# Editing a minibinder against a cold-shock protein

The target is a cold-shock DNA-binding family protein from Alphaproteobacteria.

Target sequence: MHTGNVVWFDTRRGFGFIRPDEGADIFVHRTALERAGLATLQPDQIVFFDVEMRDGAPTATDLTALN

Starting binder: NENEEEEEEEEEERRKYLRRFVESMLKIAKELLKEGDYSEDIREFLKSLIRLLRFLIRNDNFSYRFLMEVLEEMVEDSEEDKEIVKFIFELAEQ

Co-folded model of the target and the binder:
Amino acid sequence: MHTGNVVWFDTRRGFGFIRPDEGADIFVHRTALERAGLATLQPDQIVFFDVEMRDGAPTATDLTALN
Amino acid sequence: NENEEEEEEEEEERRKYLRRFVESMLKIAKELLKEGDYSEDIREFLKSLIRLLRFLIRNDNFSYRFLMEVLEEMVEDSEEDKEIVKFIFELAEQ
Repeated sequence: MHTGNVVWFDTRRGFGFIRPDEGADIFVHRTALERAGLATLQPDQIVFFDVEMRDGAPTATDLTALN
Repeated sequence: NENEEEEEEEEEERRKYLRRFVESMLKIAKELLKEGDYSEDIREFLKSLIRLLRFLIRNDNFSYRFLMEVLEEMVEDSEEDKEIVKFIFELAEQ
């Protein structure tokens, strides 16, 4: 379980990035939002997530958003 | 063990090539955003592409597969976005 802030999310193109409290930025795809019941993310939004490596890229899973 | 070393060296060379390719794409995308006379929609696409390419440079363990899958999803519903990505690809290959 990690916590971070959304850097930005492109709703149309379906991806964005999260800046964790510790570590490098994490890729997030719209499928993680869909599983969490979210249509989009806003810059600076606080999120909780797990990290999995997907084809060599750190990627967010099990996303939970706080407003 | 010799096979493992050769495989690691080949993977490292592929990663170096892919990194340089991504760096070229980033340079081209930035130039297009700065100098191009594009619609706001294309400008937003270029900004998103630039962010992706910067992420990949900072995370240099990414695969070609990851890059291509994300790019294909990015442009899936826009012929204009497809044309820009193809143009950037062609220039980066030079």

All structures and outcomes here are computed predictions, with no affinity measured.

## Round 1: S48D

What happens if binder S48 becomes aspartate? This helix 2 serine rests against the target's W8 and F15 and hydrogen-bonds to its D10.

Prediction: Binding is expected to weaken, so the starting design remains the template for further edits. D48 forms a salt bridge with target R13, but it also puts a negative charge beside D10, and binder D41 loses its bridge to R12. Trading a hydrogen bond for repulsion probably outweighs the gain.

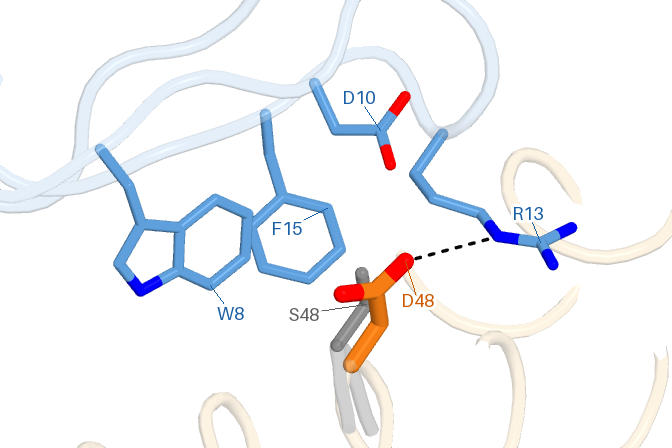
S48D near target W8, D10, R13 and F15, with the old side chain gray, the new one orange and target residues blue. Each close-up shows one of several predicted models, with close polar atoms joined by dashes; the description keeps to bonds found in a majority of the models.

## Round 2: N59G/M74P

How do glycine and proline fare together? Binder N59, in helix 2, touches target P58, while M74, in helix 3, lies against target R13 and F15.

Prediction: The effect is strongly negative, and the pair is dropped. The model cannot place this binder with confidence. Proline may disrupt helix 3 and glycine may loosen helix 2, but their contributions cannot be separated.

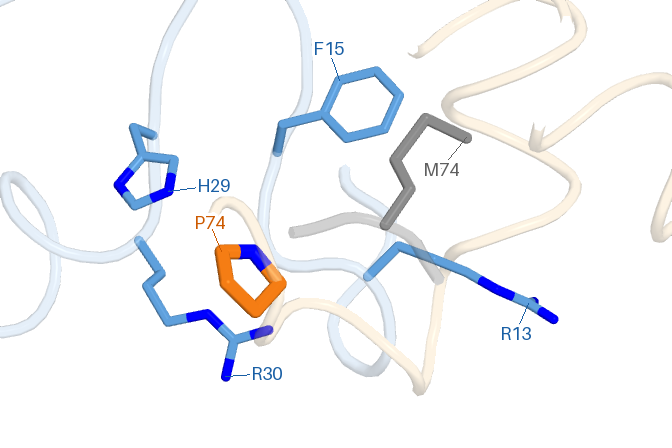
M74P overlaid on the template's pose, with target R13, F15, H29 and R30.

## Round 3: E4S

Does serine at binder position 4 matter? The original glutamate, in helix 1, has no lasting contact with the target.

Prediction: Modelled affinity holds steady, and E4 stays. The serine also makes no regular contact, although binder R65 now touches target D55.

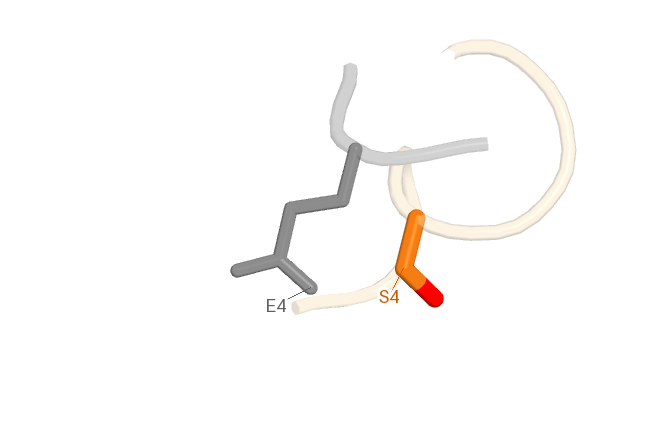
E4S, with no target residue close enough to draw.

## Round 4: F55W

What does a larger ring do at binder position 55? F55, in helix 2, sits against the target's F17, I26, F27, A57 and P58.

Prediction: Modelled affinity rises, and F55W enters the template. Tryptophan keeps these neighbors except I26, and adds contact with target D25, including a hydrogen bond to its backbone. Binder N59 loses touch with P58. The indole probably suits this site because it covers a hydrophobic patch while offering an NH donor that phenylalanine lacks.

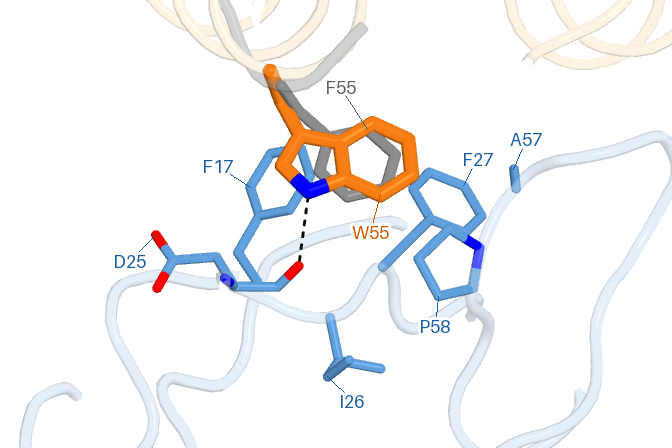
F55W among target F17, D25, I26, F27, A57 and P58.

## Round 5: E93A

What if binder E93 is trimmed to alanine? It lies at the end of helix 4, without a steady partner on the target.

Prediction: The model sees little difference, and the template stands. A93 is likewise uninvolved, and binder N59 regains target P58 to no evident benefit.

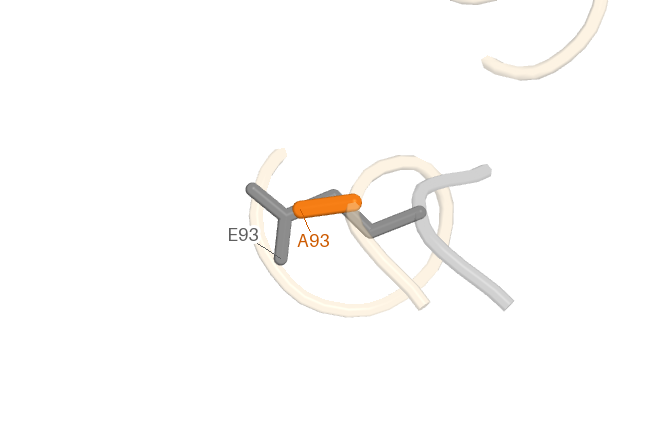
E93A, with no target residue in drawing range.

## Round 6: R65L

How does leucine compare with binder R65? This helix 3 arginine leans on target D55.

Prediction: The effect is neutral, so R65 remains. Leucine touches D55 too, suggesting that positive charge is dispensable here.

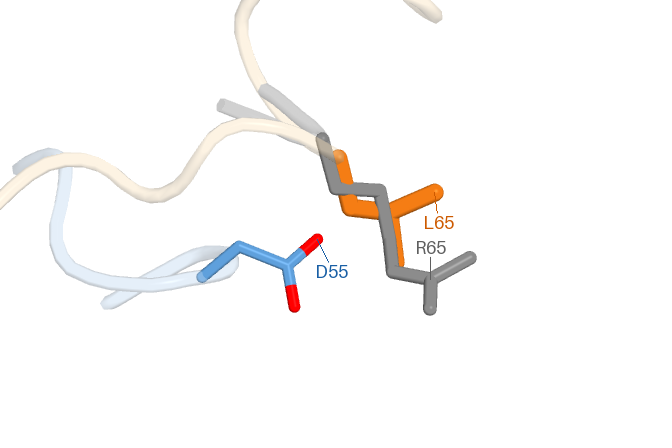
R65L beside target D55.

## Round 7: M74N

What follows from making binder position 74 polar? The methionine meets target R13 and F15.

Prediction: The edit is expected to weaken binding and is set aside. Asparagine keeps both neighbors and adds a hydrogen bond to target H29. That bond apparently cannot replace a longer, nonpolar side chain against the F15 ring.

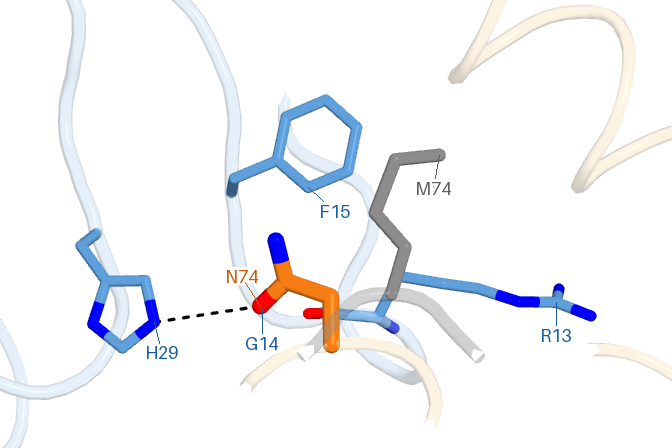
M74N with target R13, G14, F15 and H29.

## Round 8: D41I/R51H

How does the interface respond to this pair in helix 2? Binder D41 forms salt bridges with target R12 and R13, and its backbone hydrogen-bonds to R13. Binder R51 lies against target W8.

Prediction: The design is far less likely to bind, by the model, and neither edit is kept. No reliable binding arrangement emerges. Removing the arginines' acidic partner is a plausible cause, but R51H could also contribute.

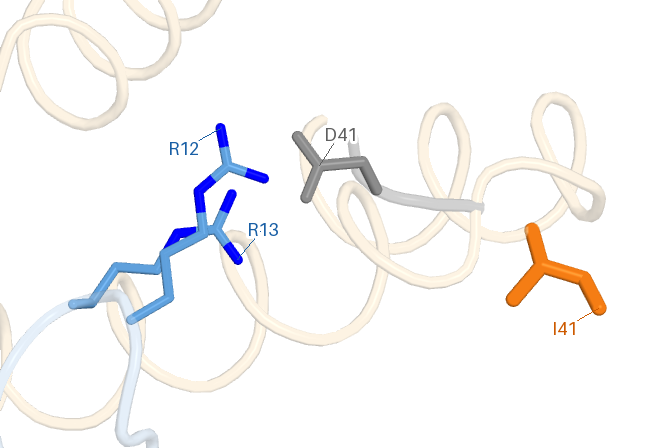
D41I superimposed on the template's pose, beside target R12 and R13.

## Round 9: E69R

What does reversing the charge at binder position 69 do? E69, in helix 3, pairs with target R54 but also sits near the negative D55.

Prediction: Computed affinity is about level, and E69 stays. Arginine bridges to D55 instead, and binder F66 also gains contact with D55. Swapping one charged partner for another may be an even trade.

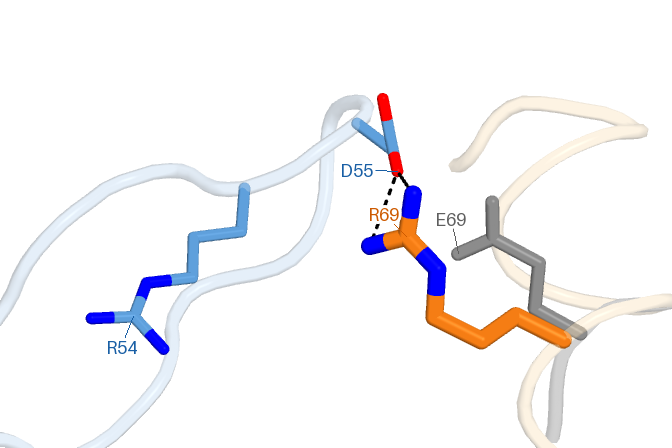
E69R near target R54 and D55.

## Round 10: F66R

What if binder F66 becomes arginine? Its ring, on helix 3, contacts target F27, R54 and A57.

Prediction: Modelled affinity falls sharply, so the template keeps F66. The variant's placement on the target is uncertain. The likely problem is losing a ring from a largely hydrophobic site, perhaps compounded by positive charge near R54.

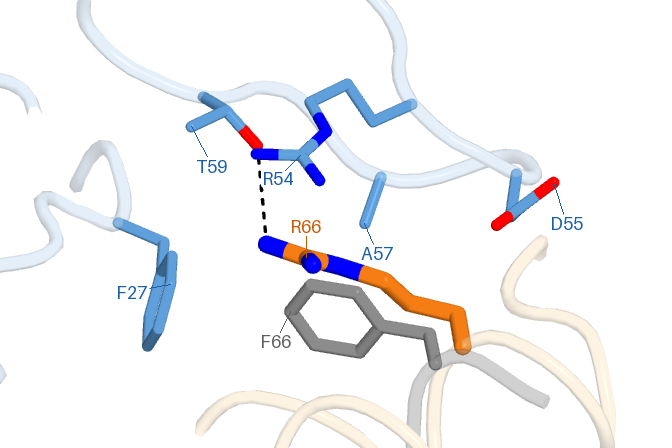
F66R with target F27, R54, D55, A57 and T59.

## Round 11: E73S

How does a shorter side chain fare at binder position 73? E73, in helix 3, touches and hydrogen-bonds to target H29 and forms a salt bridge with R30.

Prediction: The effect is positive, and E73S joins the template. Serine preserves the H29 interactions while giving up the salt bridge. The contacts do not explain the gain, though a small side chain may fit more easily.

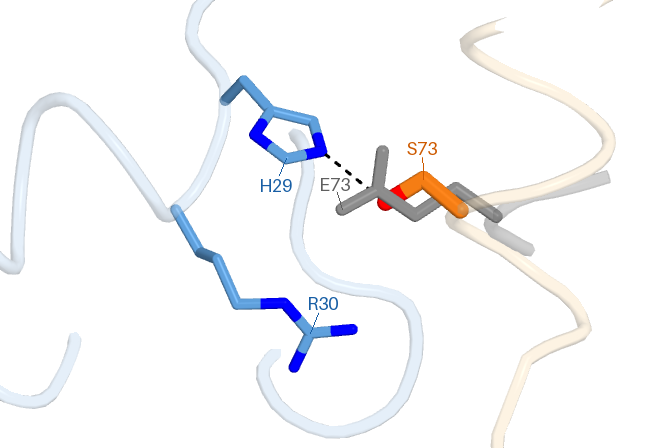
E73S beside target H29 and R30.

## Round 12: S63N

What does asparagine do in the loop between helices 2 and 3? Binder S63 touches target D55, and their backbones share a hydrogen bond.

Prediction: Expected affinity falls, and the edit is discarded. N63 still touches D55, but the backbone bond disappears, as does contact between binder L52 and target F27. The larger side chain may shift the loop.

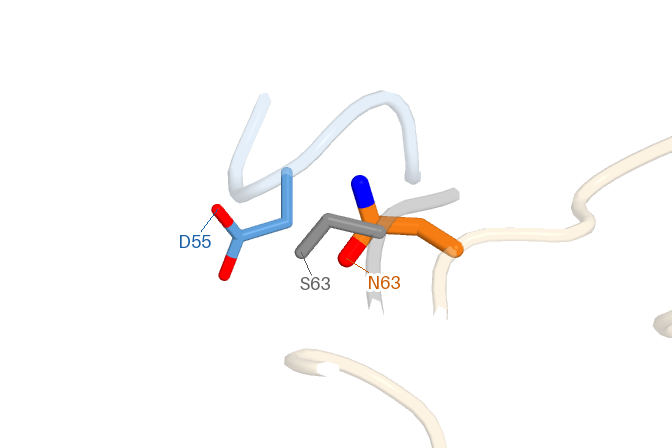
S63N next to target D55.

## Round 13: N3G/S63N

Does S63N behave differently alongside N3G? Binder N3, near the chain's start, has no regular target contact, while S63 meets target D55 as before.

Prediction: This design is also less likely to bind, by the model, and is not kept. G3 finds no partner, the same losses recur, and binder N61 picks up target A57. Round 12 suggests that S63N is enough to account for the decline.

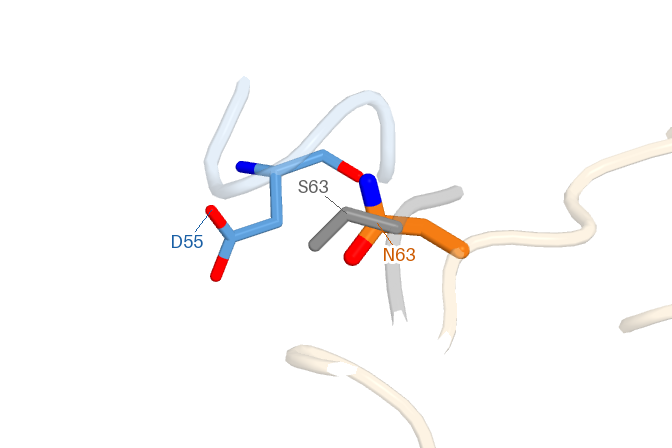
S63N in the double variant, with target D55.

## Round 14: E11R

Does a charge reversal in helix 1 register? Binder E11 makes no consistent target contact.

Prediction: Modelled binding is essentially unchanged, as arginine finds no partner either. The template keeps E11.

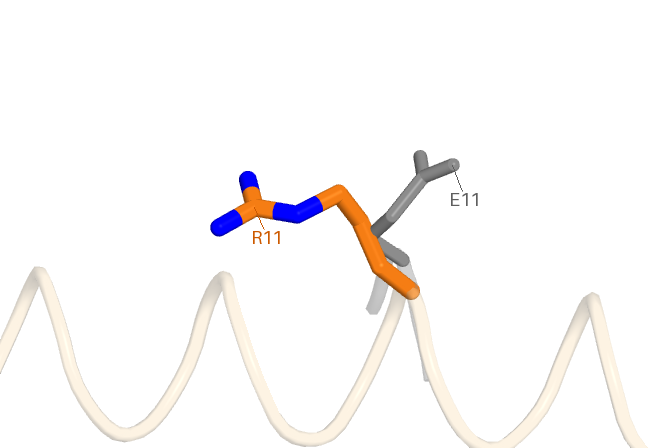
E11R, with no target residue near enough to show.

## Round 15: N61V/V85L

What do valine and leucine bring together? Binder N61, in the loop after helix 2, only grazes target D55 and G56. V85, in helix 4, has no sustained target contact.

Prediction: The pair is expected to strengthen binding, and both edits enter the template. V61 settles against target G56 and A57, while L85 stays off the interface. Valine may fit the target's loop better, or leucine may help within the binder; neither is tested alone. The backbone bond from S63 to target D55 and the contact from L52 to target F27 vanish here too, so those losses alone cannot explain round 12.

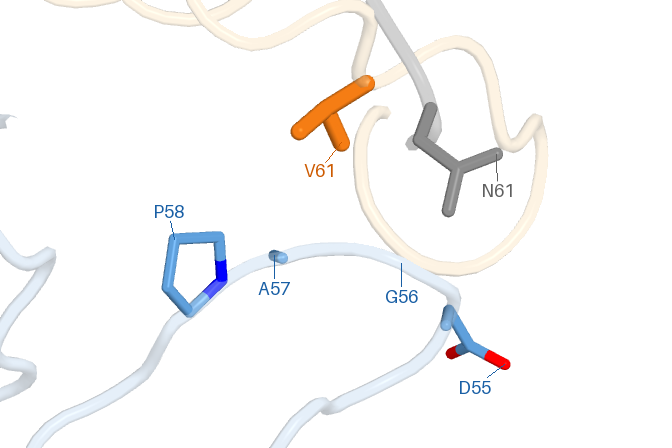
N61V with target D55, G56, A57 and P58.

## Round 16: V61M

What about a longer side chain at binder position 61? The valine sits against target G56 and A57.

Prediction: Computed affinity drops, so V61 stays. Methionine keeps A57 and reaches P58 but leaves G56. A compact, branched side chain seems to fit this loop better than a flexible one.

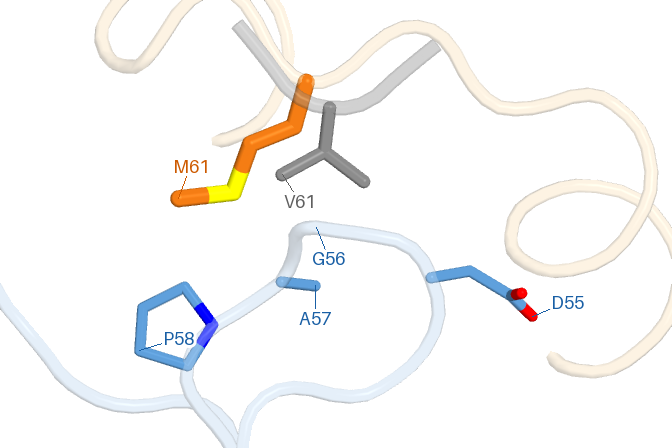
V61M near target D55, G56, A57 and P58.

## Round 17: F66A

How does alanine fare at binder position 66? In this template, F66 rests on target F27 and A57.

Prediction: The effect is large and negative, and the edit is rejected. Alanine loses both contacts and merely brushes target R54 and D55. Since no charge is added here, the missing ring is probably central to round 10 as well.

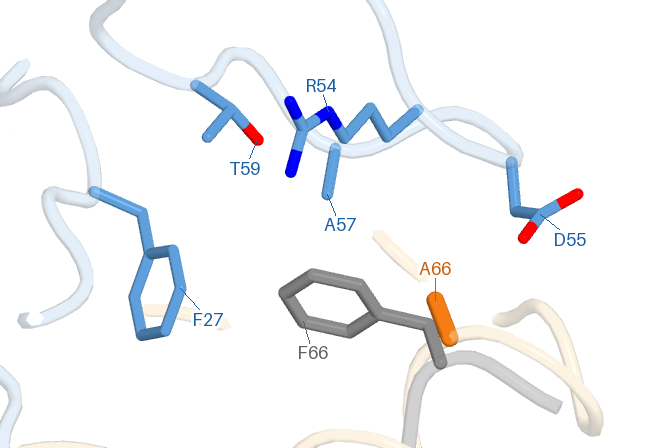
F66A with target F27, R54, D55, A57 and T59.

## Round 18: R65K

Are lysine and arginine interchangeable at binder position 65? R65 now forms a salt bridge with target D55.

Prediction: The model rates them about equally, and R65 is retained. Lysine makes the same bridge.

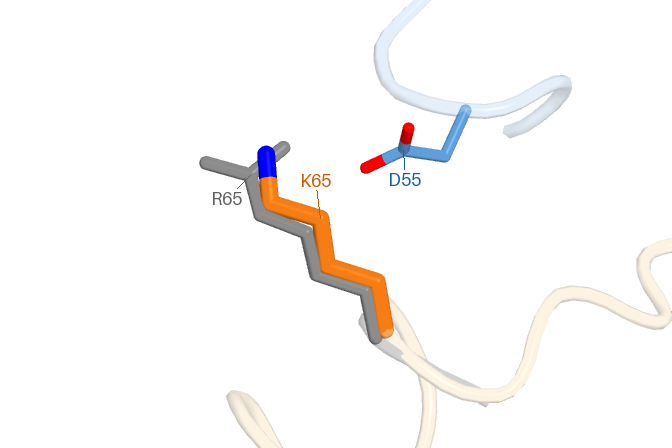
R65K beside target D55.

## Round 19: E69D

What if the acid at binder position 69 is shortened? E69 still bridges to target R54 while lying near D55.

Prediction: Expected affinity barely moves, and the template is unchanged. Aspartate makes no lasting contact, so the lost attraction and the relieved repulsion may cancel.

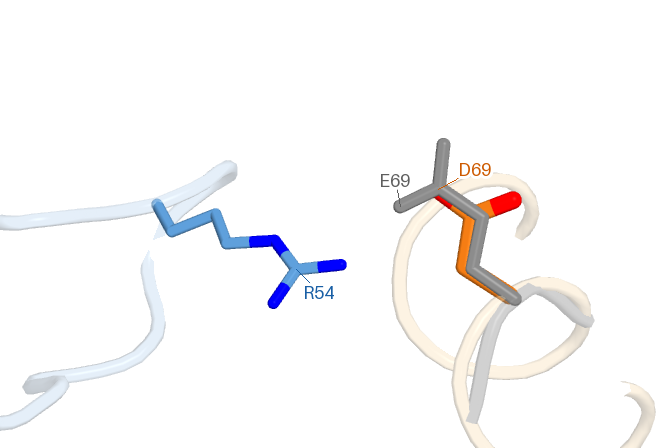
E69D near target R54.

## What this target wants

The best design comes from round 15 and carries F55W/N61V/E73S/V85L. It has a confidently modelled interface and is predicted to bind far better than the starting design.

Final binder: NENEEEEEEEEEERRKYLRRFVESMLKIAKELLKEGDYSEDIREFLKSLIRLLRWLIRNDVFSYRFLMEVLESMVEDSEEDKEILKFIFELAEQ

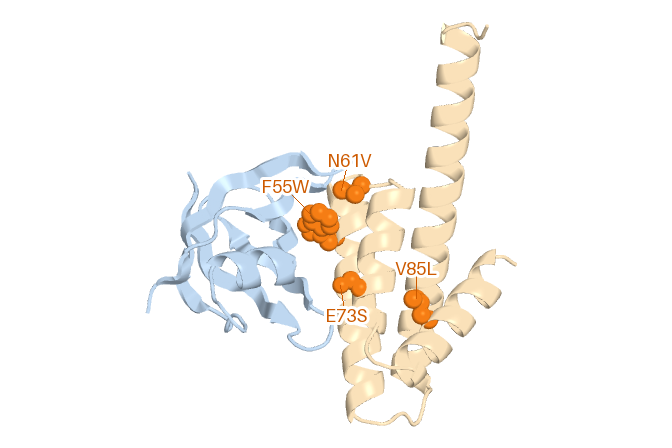
The final complex, with the target pale blue, the binder pale orange and side chains that differ from the start as orange spheres.

The predictions favor covering the target's exposed aromatic face with large hydrophobic side chains. Binder W55 covers target F17 and F27 while bonding to the D25 backbone, F66 meets F27 and A57, and M74 lies on F15. Binder L52 and V70 add nonpolar contact, though neither is varied. Avoid shrinking or charging position 66, or making 74 polar.

Around that core, the model prefers compact residues: serine at binder position 48 beside target D10, at 63 beside D55 and at 73 beside H29, and valine over methionine at 61. Avoid an acid at 48.

Binder D41 and D81 supply negative charge for the target's R12/R13 loop and look worth keeping, although neither is tested alone. Positions 65 and 69 are tolerant, and single edits away from the interface make little predicted difference. A new salt bridge or hydrogen bond is no guarantee of a predicted gain, especially when it costs hydrophobic packing or brings like charges together.